Client: How does a nanobody grip a surface where greasy leucines and prolines lie among charged side chains? My target is the plasmid stabilization protein ParE, from Pseudomonadota: MPSPATFLLTRNAALDLRRIHTRSRREWGDDVADQYLTDLYAVMGVAAANPEKGRLRQYRSAPFLMIPARQHFVIYDLVPHGIAVLTVQHQVRDIESLIADLTPAFHAEVERLKRKPDCPRSRPQKCA

The starting nanobody, numbered sequentially rather than by an antibody scheme, is: EVQLVESGGGLVQAGGSLRLSCVASGITSGFLLAAWYRQPPGNERDWVATIFGGQTEYADSVKGRFTVSRDNAKNTLYLQMNSLEPEDTATYYCWDRSYDIWGQGTLVTVSS

Structure prediction before any mutation:
């Protein structure tokens, strides 16, 4: 299968998934928790292959993309050959406050995953 | 290498119209998530409009007057600016999210 599109997890997203899995194991046992996480990863794969399945959310100067996955939202951004998952949050009433808190820091974390900070792509050797 | 080049800026009287263009090189599939920003003289860069597939979002100050669009066959992003006001005076920049790259900017001056 051709699958050049990939997803990257930020540290926040990886921690979110770990917390979700731990809580699910405690509440429903290993099998349910493993399947739930598998379902979340499946949606991330779908978003990586077809990012337009997500909804655009513009917060101040920063756009974010959002797609539902089970009882959560996957919040992501684009990178050259796929997506970067910024966070995975439960579909609760405070999602609007979470969007308000999606800051340049999340955007900067995606940039760090793609390249070194303050290093122009056209002149990478200047960053020694 | 991906490069973005804006054009179409200039001097226009209040109430007039301009269309800005942003041509991408090195992106064969065109724009996916892209935006226009502007920097008024002596001020910080402000967001103007975003396009993502068939979805668009606009800053409140330009809603109803500006329209962002794209033509994938030409690898070009557009900003149609109508009913221009002196407060729209700025250097306008296009931006592509996937490559996080900016154009050089094109100056728009709106006079009374």

Consultant: It has to cover the nonpolar patches without burying charges unpaired. Every structure here is modelled, and every binding outcome is a prediction from those models. Changes always refer to the binder; I label the target's residues as such.

Client: Is G30S/L32I/F52Y/S98L predicted to bind better than the start?

Consultant: No, far worse. In CDR1, Ile32 loses the leucine's contacts with target Pro51 and Glu52. CDR2's Tyr52 adds backbone hydrogen bonds and CDR3's Leu98 adds nonpolar contact, yet the combination fails to improve on the start.

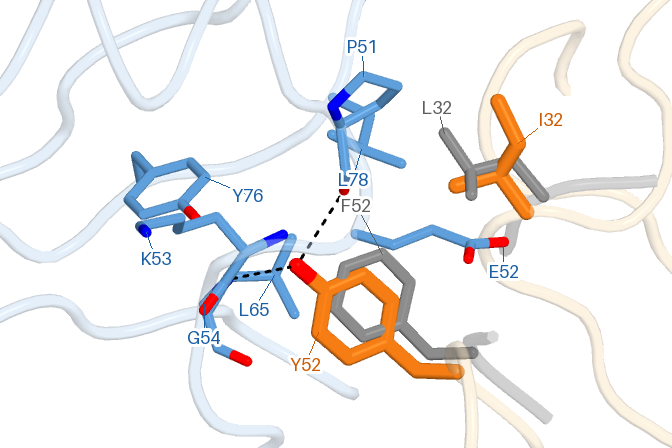
F52Y and L32I near target Pro51, Glu52 and Leu78, with old side chains gray, new ones orange and target residues blue. Here and below, any dashes link polar atoms that lie close in one sampled model; the text goes by what most predictions agree on, which may be fewer bonds.

Client: Does L33I/F52M/T56P/S98N give the target a stronger partner?

Consultant: No, a much weaker one is predicted, with no reliable placement. Leu33 and Phe52 normally share target Leu65, so reshaping both may undermine the hydrophobic core.

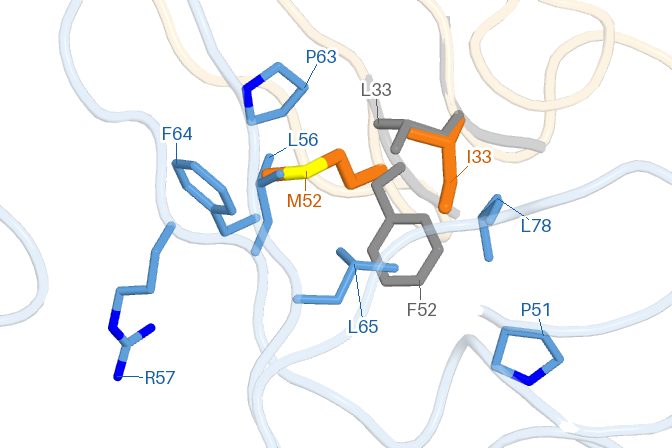
F52M and L33I, laid onto the earlier pose, near target Leu56, Pro63 and Leu65.

Client: Tighter or looser binding after E57K?

Consultant: Tighter, by prediction, so it becomes the current lead. In CDR2, Lys57 lies against target Leu56 and Gln58, as the glutamate did. Elsewhere, framework Glu44 gains a salt bridge and Arg45 a backbone hydrogen bond, both to target Lys114. Local contacts don't explain the gain, since the lysine even approaches the like-charged target Arg57.

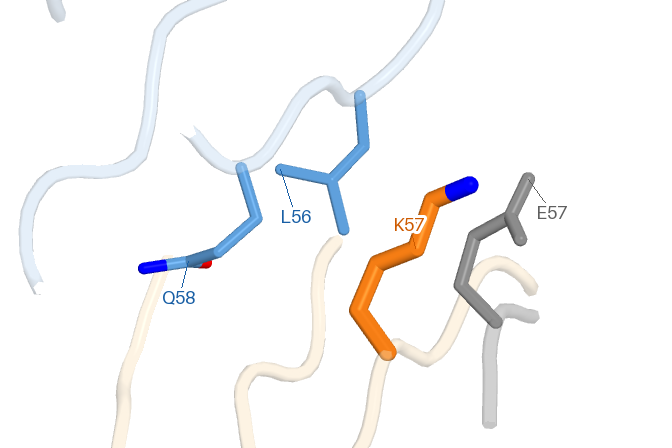
E57K beside target Leu56 and Gln58.

Client: Is L32H/G53M/R97N/Y99V predicted to beat the current lead?

Consultant: No, it is far worse, and the model cannot settle on a complex. CDR3's Arg97 pairs with target Asp77 and Glu109 in the lead. Neutral asparagine cannot make those salt bridges, one plausible cost among these changes.

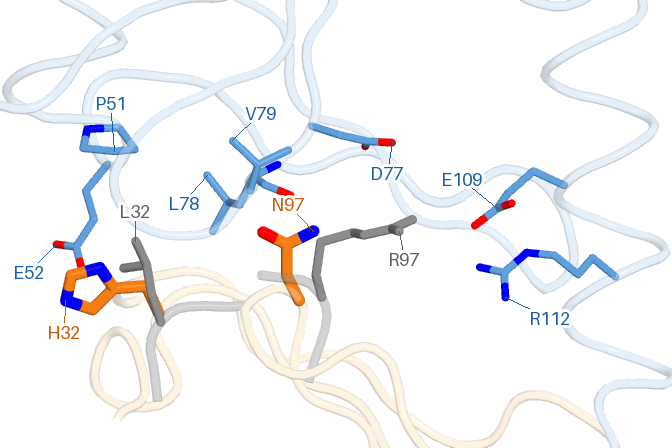
R97N and L32H, laid onto the earlier pose, near target Asp77, Leu78 and Glu109.

Client: Does G30S/L32I/K57E/S98Y make a stronger partner?

Consultant: No, a far weaker one in the prediction. Tyr98 covers target Leu78, Val79 and Pro80, but the binder shifts and Ile32 only grazes target Leu78. Restoring Glu57 also undoes the earlier helpful change.

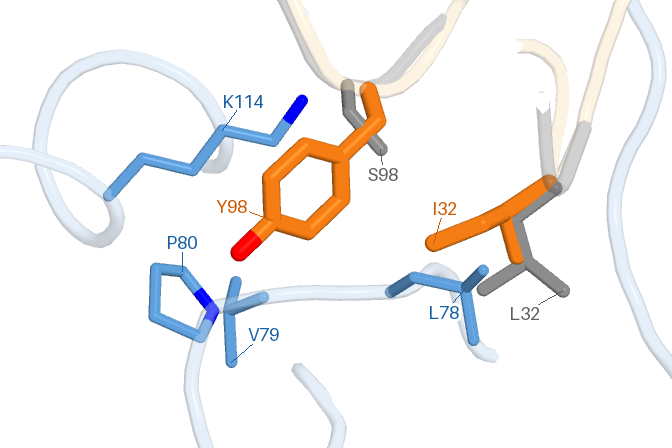
S98Y and L32I near target Leu78, Val79 and Pro80, with the old binder laid onto the new pose.

Client: Tighter or looser after T50I/T56L/D100Q/I101D?

Consultant: Much looser, as modelled. Ile50 keeps the threonine's nonpolar contacts but lacks its hydroxyl for bonding to target Gln58. In CDR3, Gln100 gives up a salt bridge to target Arg112, and Asp101 loses touch with target Arg121. Any of these could matter.

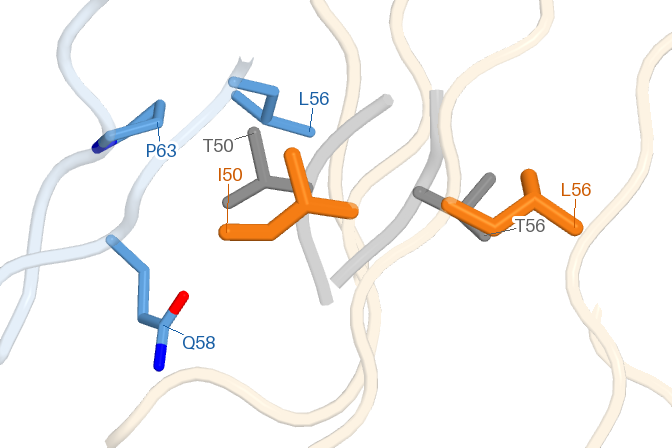
T50I and T56L near target Leu56, Gln58 and Pro63.

Client: Is L32Y/F52S/G53T/Y99N the better predicted binder?

Consultant: No, far worse. The Phe52 ring spans target Pro51, Glu52, Leu56 and Leu65, whereas serine reaches only Leu56, probably leaving a hollow. Tyr32 makes little contact, and Asn99 lets go of target Pro80.

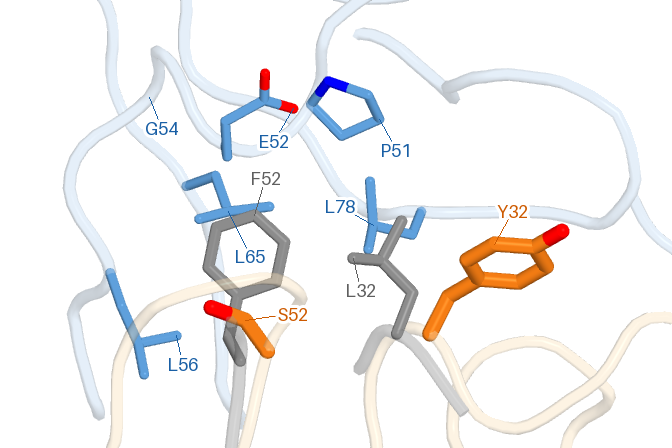
F52S and L32Y near target Pro51, Leu56 and Leu65.

Client: Would L33I/F52Y/G53R/S98T give the target a stronger partner?

Consultant: No, a much weaker one is expected. Ile33 keeps the leucine's neighbors, and Tyr52 bonds to the backbone of target Pro51. But Arg53 now rests against target Pro51 and Glu52 while Leu32 loses both, suggesting crowding where glycine left room.

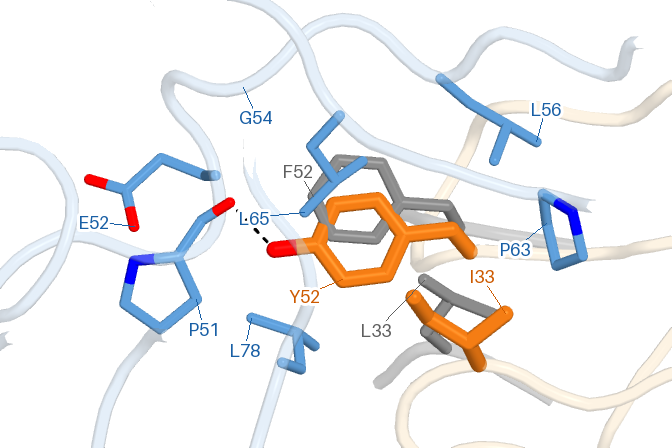
F52Y and L33I near target Pro51, Pro63 and Leu65.

Client: Tighter or looser after S98L alone?

Consultant: Neither, really: predicted binding is comparable, and the lead stays. Leucine covers target Leu78, Val79 and Pro80, which serine only brushed, and its backbone bonds to target Lys114. However, the binder shifts, losing Glu44's salt bridge and some CDR1 contact, so gains and losses may cancel.

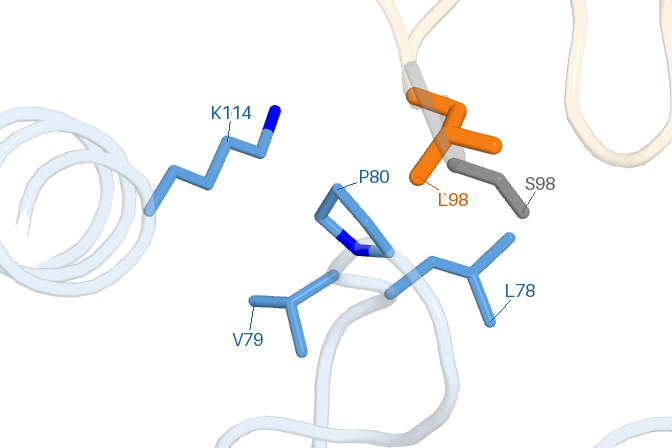
S98L beside target Leu78, Val79, Pro80 and Lys114.

Client: Is L33P predicted to be better?

Consultant: No, far worse, without a trustworthy docking position. Leu33 nestles among target Pro63, Leu65 and Leu78. Proline is shorter and has no backbone NH, so it may both forfeit that packing and distort CDR1.

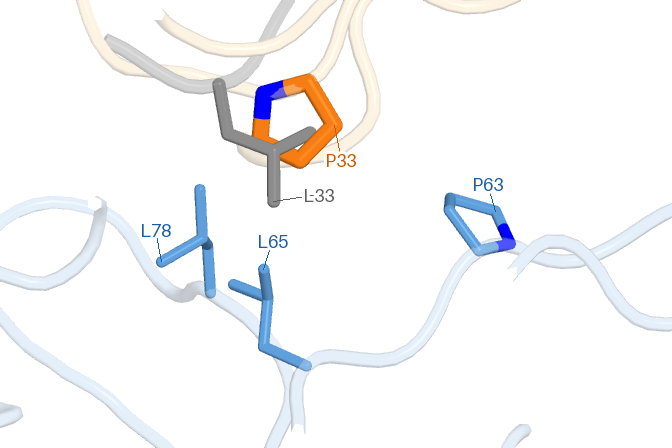
L33P near target Pro63, Leu65 and Leu78.

Client: Does Q55V/R97Y/S98F/D100Q make a stronger partner?

Consultant: No, a far weaker one computationally, and its position is uncertain. The mutant removes Gln55's hydrogen bonds to the backbone of target Gly54 and Leu56, plus the salt bridges of Arg97 and Asp100. Added greasy surface apparently cannot replace that polar pairing.

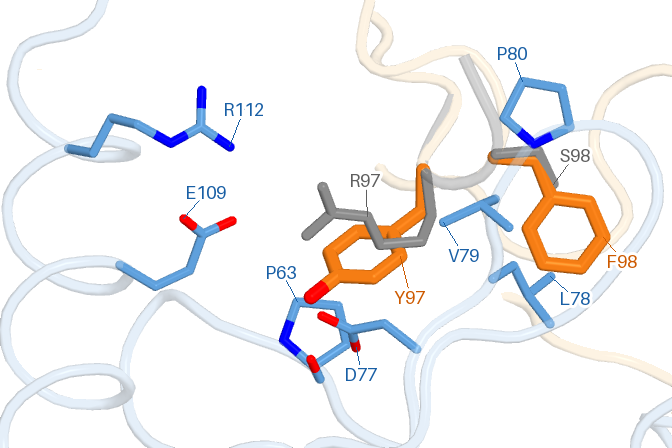
R97Y and S98F, laid onto the earlier pose, near target Asp77, Leu78 and Glu109.

Client: Tighter or looser after G30P/L32R/S98L/Y99H?

Consultant: Tighter in the prediction, and all four changes join Lys57 in the current lead. Leu98 covers target Leu78 through Pro80. As the binder shifts, Phe52 reaches target Leu78 and framework Trp47 bonds to target Gln58, though the Glu44 and Arg45 links go. S98L alone was neutral, so its companions seem to matter. Contacts don't show how: Pro30 makes no steady ones, Arg32 keeps only target Leu78, and His99 merely grazes target Lys114.

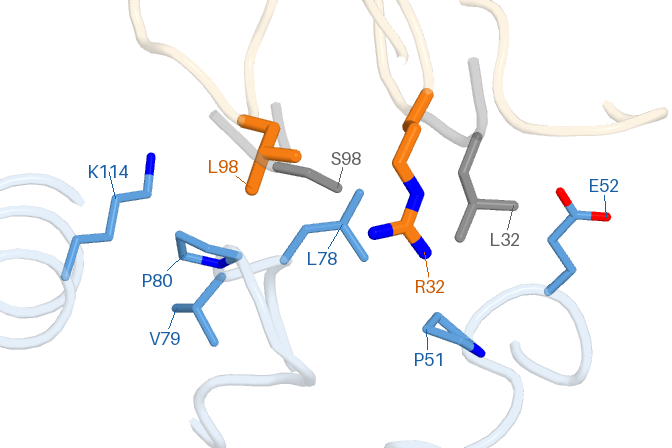
S98L and L32R near target Leu78, Val79, Pro80 and Lys114.

Client: Is R32M/F52L/Q55I/D100H predicted to improve on this lead?

Consultant: No, it is far worse, with no dependable binding geometry. CDR2 loses both its broad aromatic ring and the amide that bonds to the target's backbone, though the other changes may share the blame.

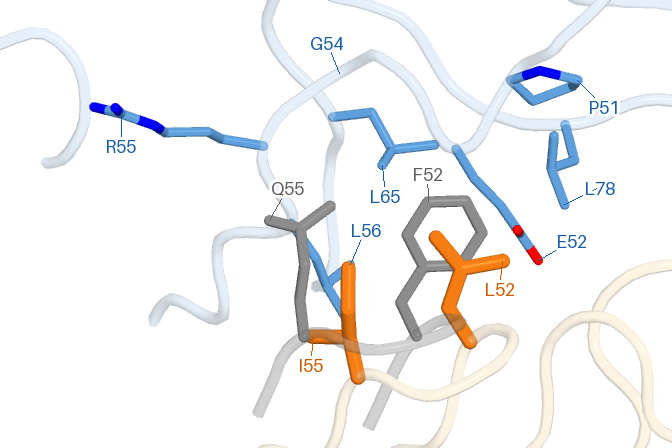
F52L and Q55I near target Gly54, Leu56 and Leu65.

Client: Does L98G give the target a stronger partner?

Consultant: No, a weaker one is predicted. Glycine hardly reaches target Leu78, Val79 and Pro80, and the backbone bond to target Lys114 goes. In this lead, the leucine appears to contribute useful packing.

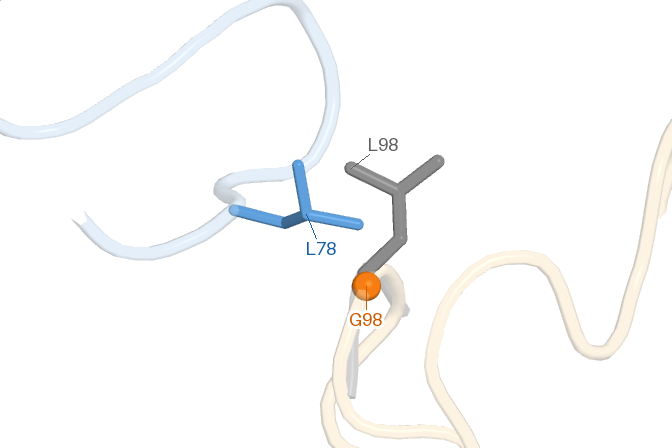
L98G near target Leu78, with the old binder laid onto the new pose.

Client: Tighter or looser after D100L?

Consultant: Much looser, as computed. Asp100 now sits near the like-charged target Glu111, and leucine removes that repulsion while touching target Glu111 and Lys114. But Thr50 and Trp95 lose target Pro63, and Trp47 loses its hydrogen bond. Perhaps aspartate supports the shape of CDR3, or leucine suits such charged neighbors poorly.

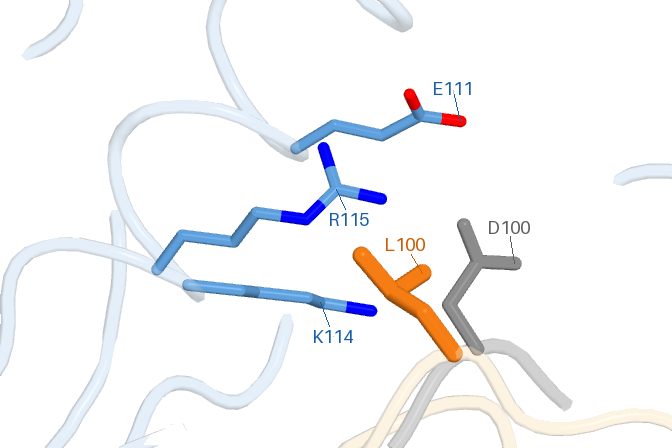
D100L near target Glu111, Lys114 and Arg115.

Client: Is L98F the better predicted binder?

Consultant: No, worse. Phenylalanine touches the same target Leu78, Val79 and Pro80 and keeps the backbone bond, so the contacts offer no explanation. The flat ring may simply fit less well than leucine.

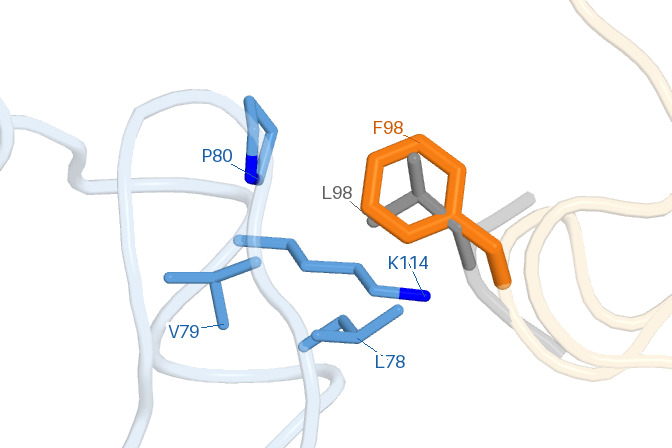
L98F beside target Leu78, Val79, Pro80 and Lys114.

Client: Does F52Y/G53S/L98S/D100N make a stronger partner?

Consultant: No, a much weaker one by prediction. Tyr52 bonds to the backbone of target Pro51, and Asn100 to target Glu111. However, Ser98 abandons target Val79 and Pro80, while Thr50 and Trp95 lose target Pro63. The new hydrogen bonds apparently don't repay the lost packing.

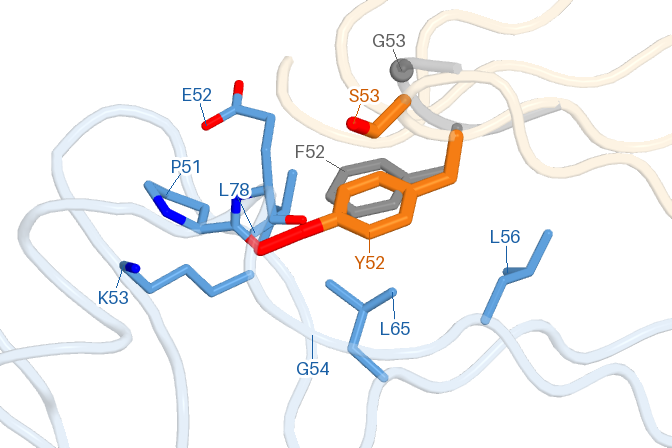
F52Y and G53S near target Pro51, Glu52 and Gly54.

Client: Which design is best overall?

Consultant: G30P/L32R/E57K/S98L/Y99H, which is predicted to bind far better than the start, with a confidently modelled interface: EVQLVESGGGLVQAGGSLRLSCVASGITSPFRLAAWYRQPPGNERDWVATIFGGQTKYADSVKGRFTVSRDNAKNTLYLQMNSLEPEDTATYYCWDRLHDIWGQGTLVTVSS

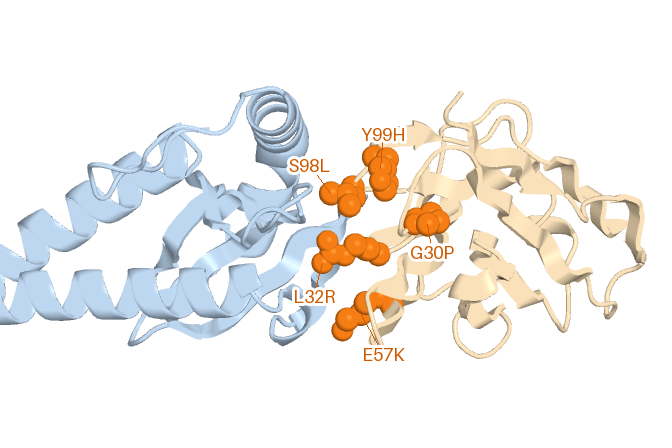
The final complex, with target pale blue, binder pale orange and side chains that differ from the start as orange spheres.

Client: What does this target want from a binder?

Consultant: The predictions favor a well-fitted hydrophobic core: Phe52 across target Pro51, Leu56, Leu65 and Leu78, Leu33 and Trp95 on target Pro63, and mid-sized Leu98 over target Leu78 through Pro80. Around it they favor hydrogen bonds from Tyr37 and Gln55 to the target's backbone, and from Trp47 and Thr50 to target Gln58. Among charged residues, they favor Arg97 pairing with target Asp77 and Glu111, lysine over glutamate at 57, and Asp100 retained.

Single changes argue against proline at 33, glycine or phenylalanine at 98, and leucine at 100. Every mutant replacing Phe52, Gly53, Gln55 or Arg97 also fares far worse in the predictions, but always alongside other changes, so the case for keeping each is less certain.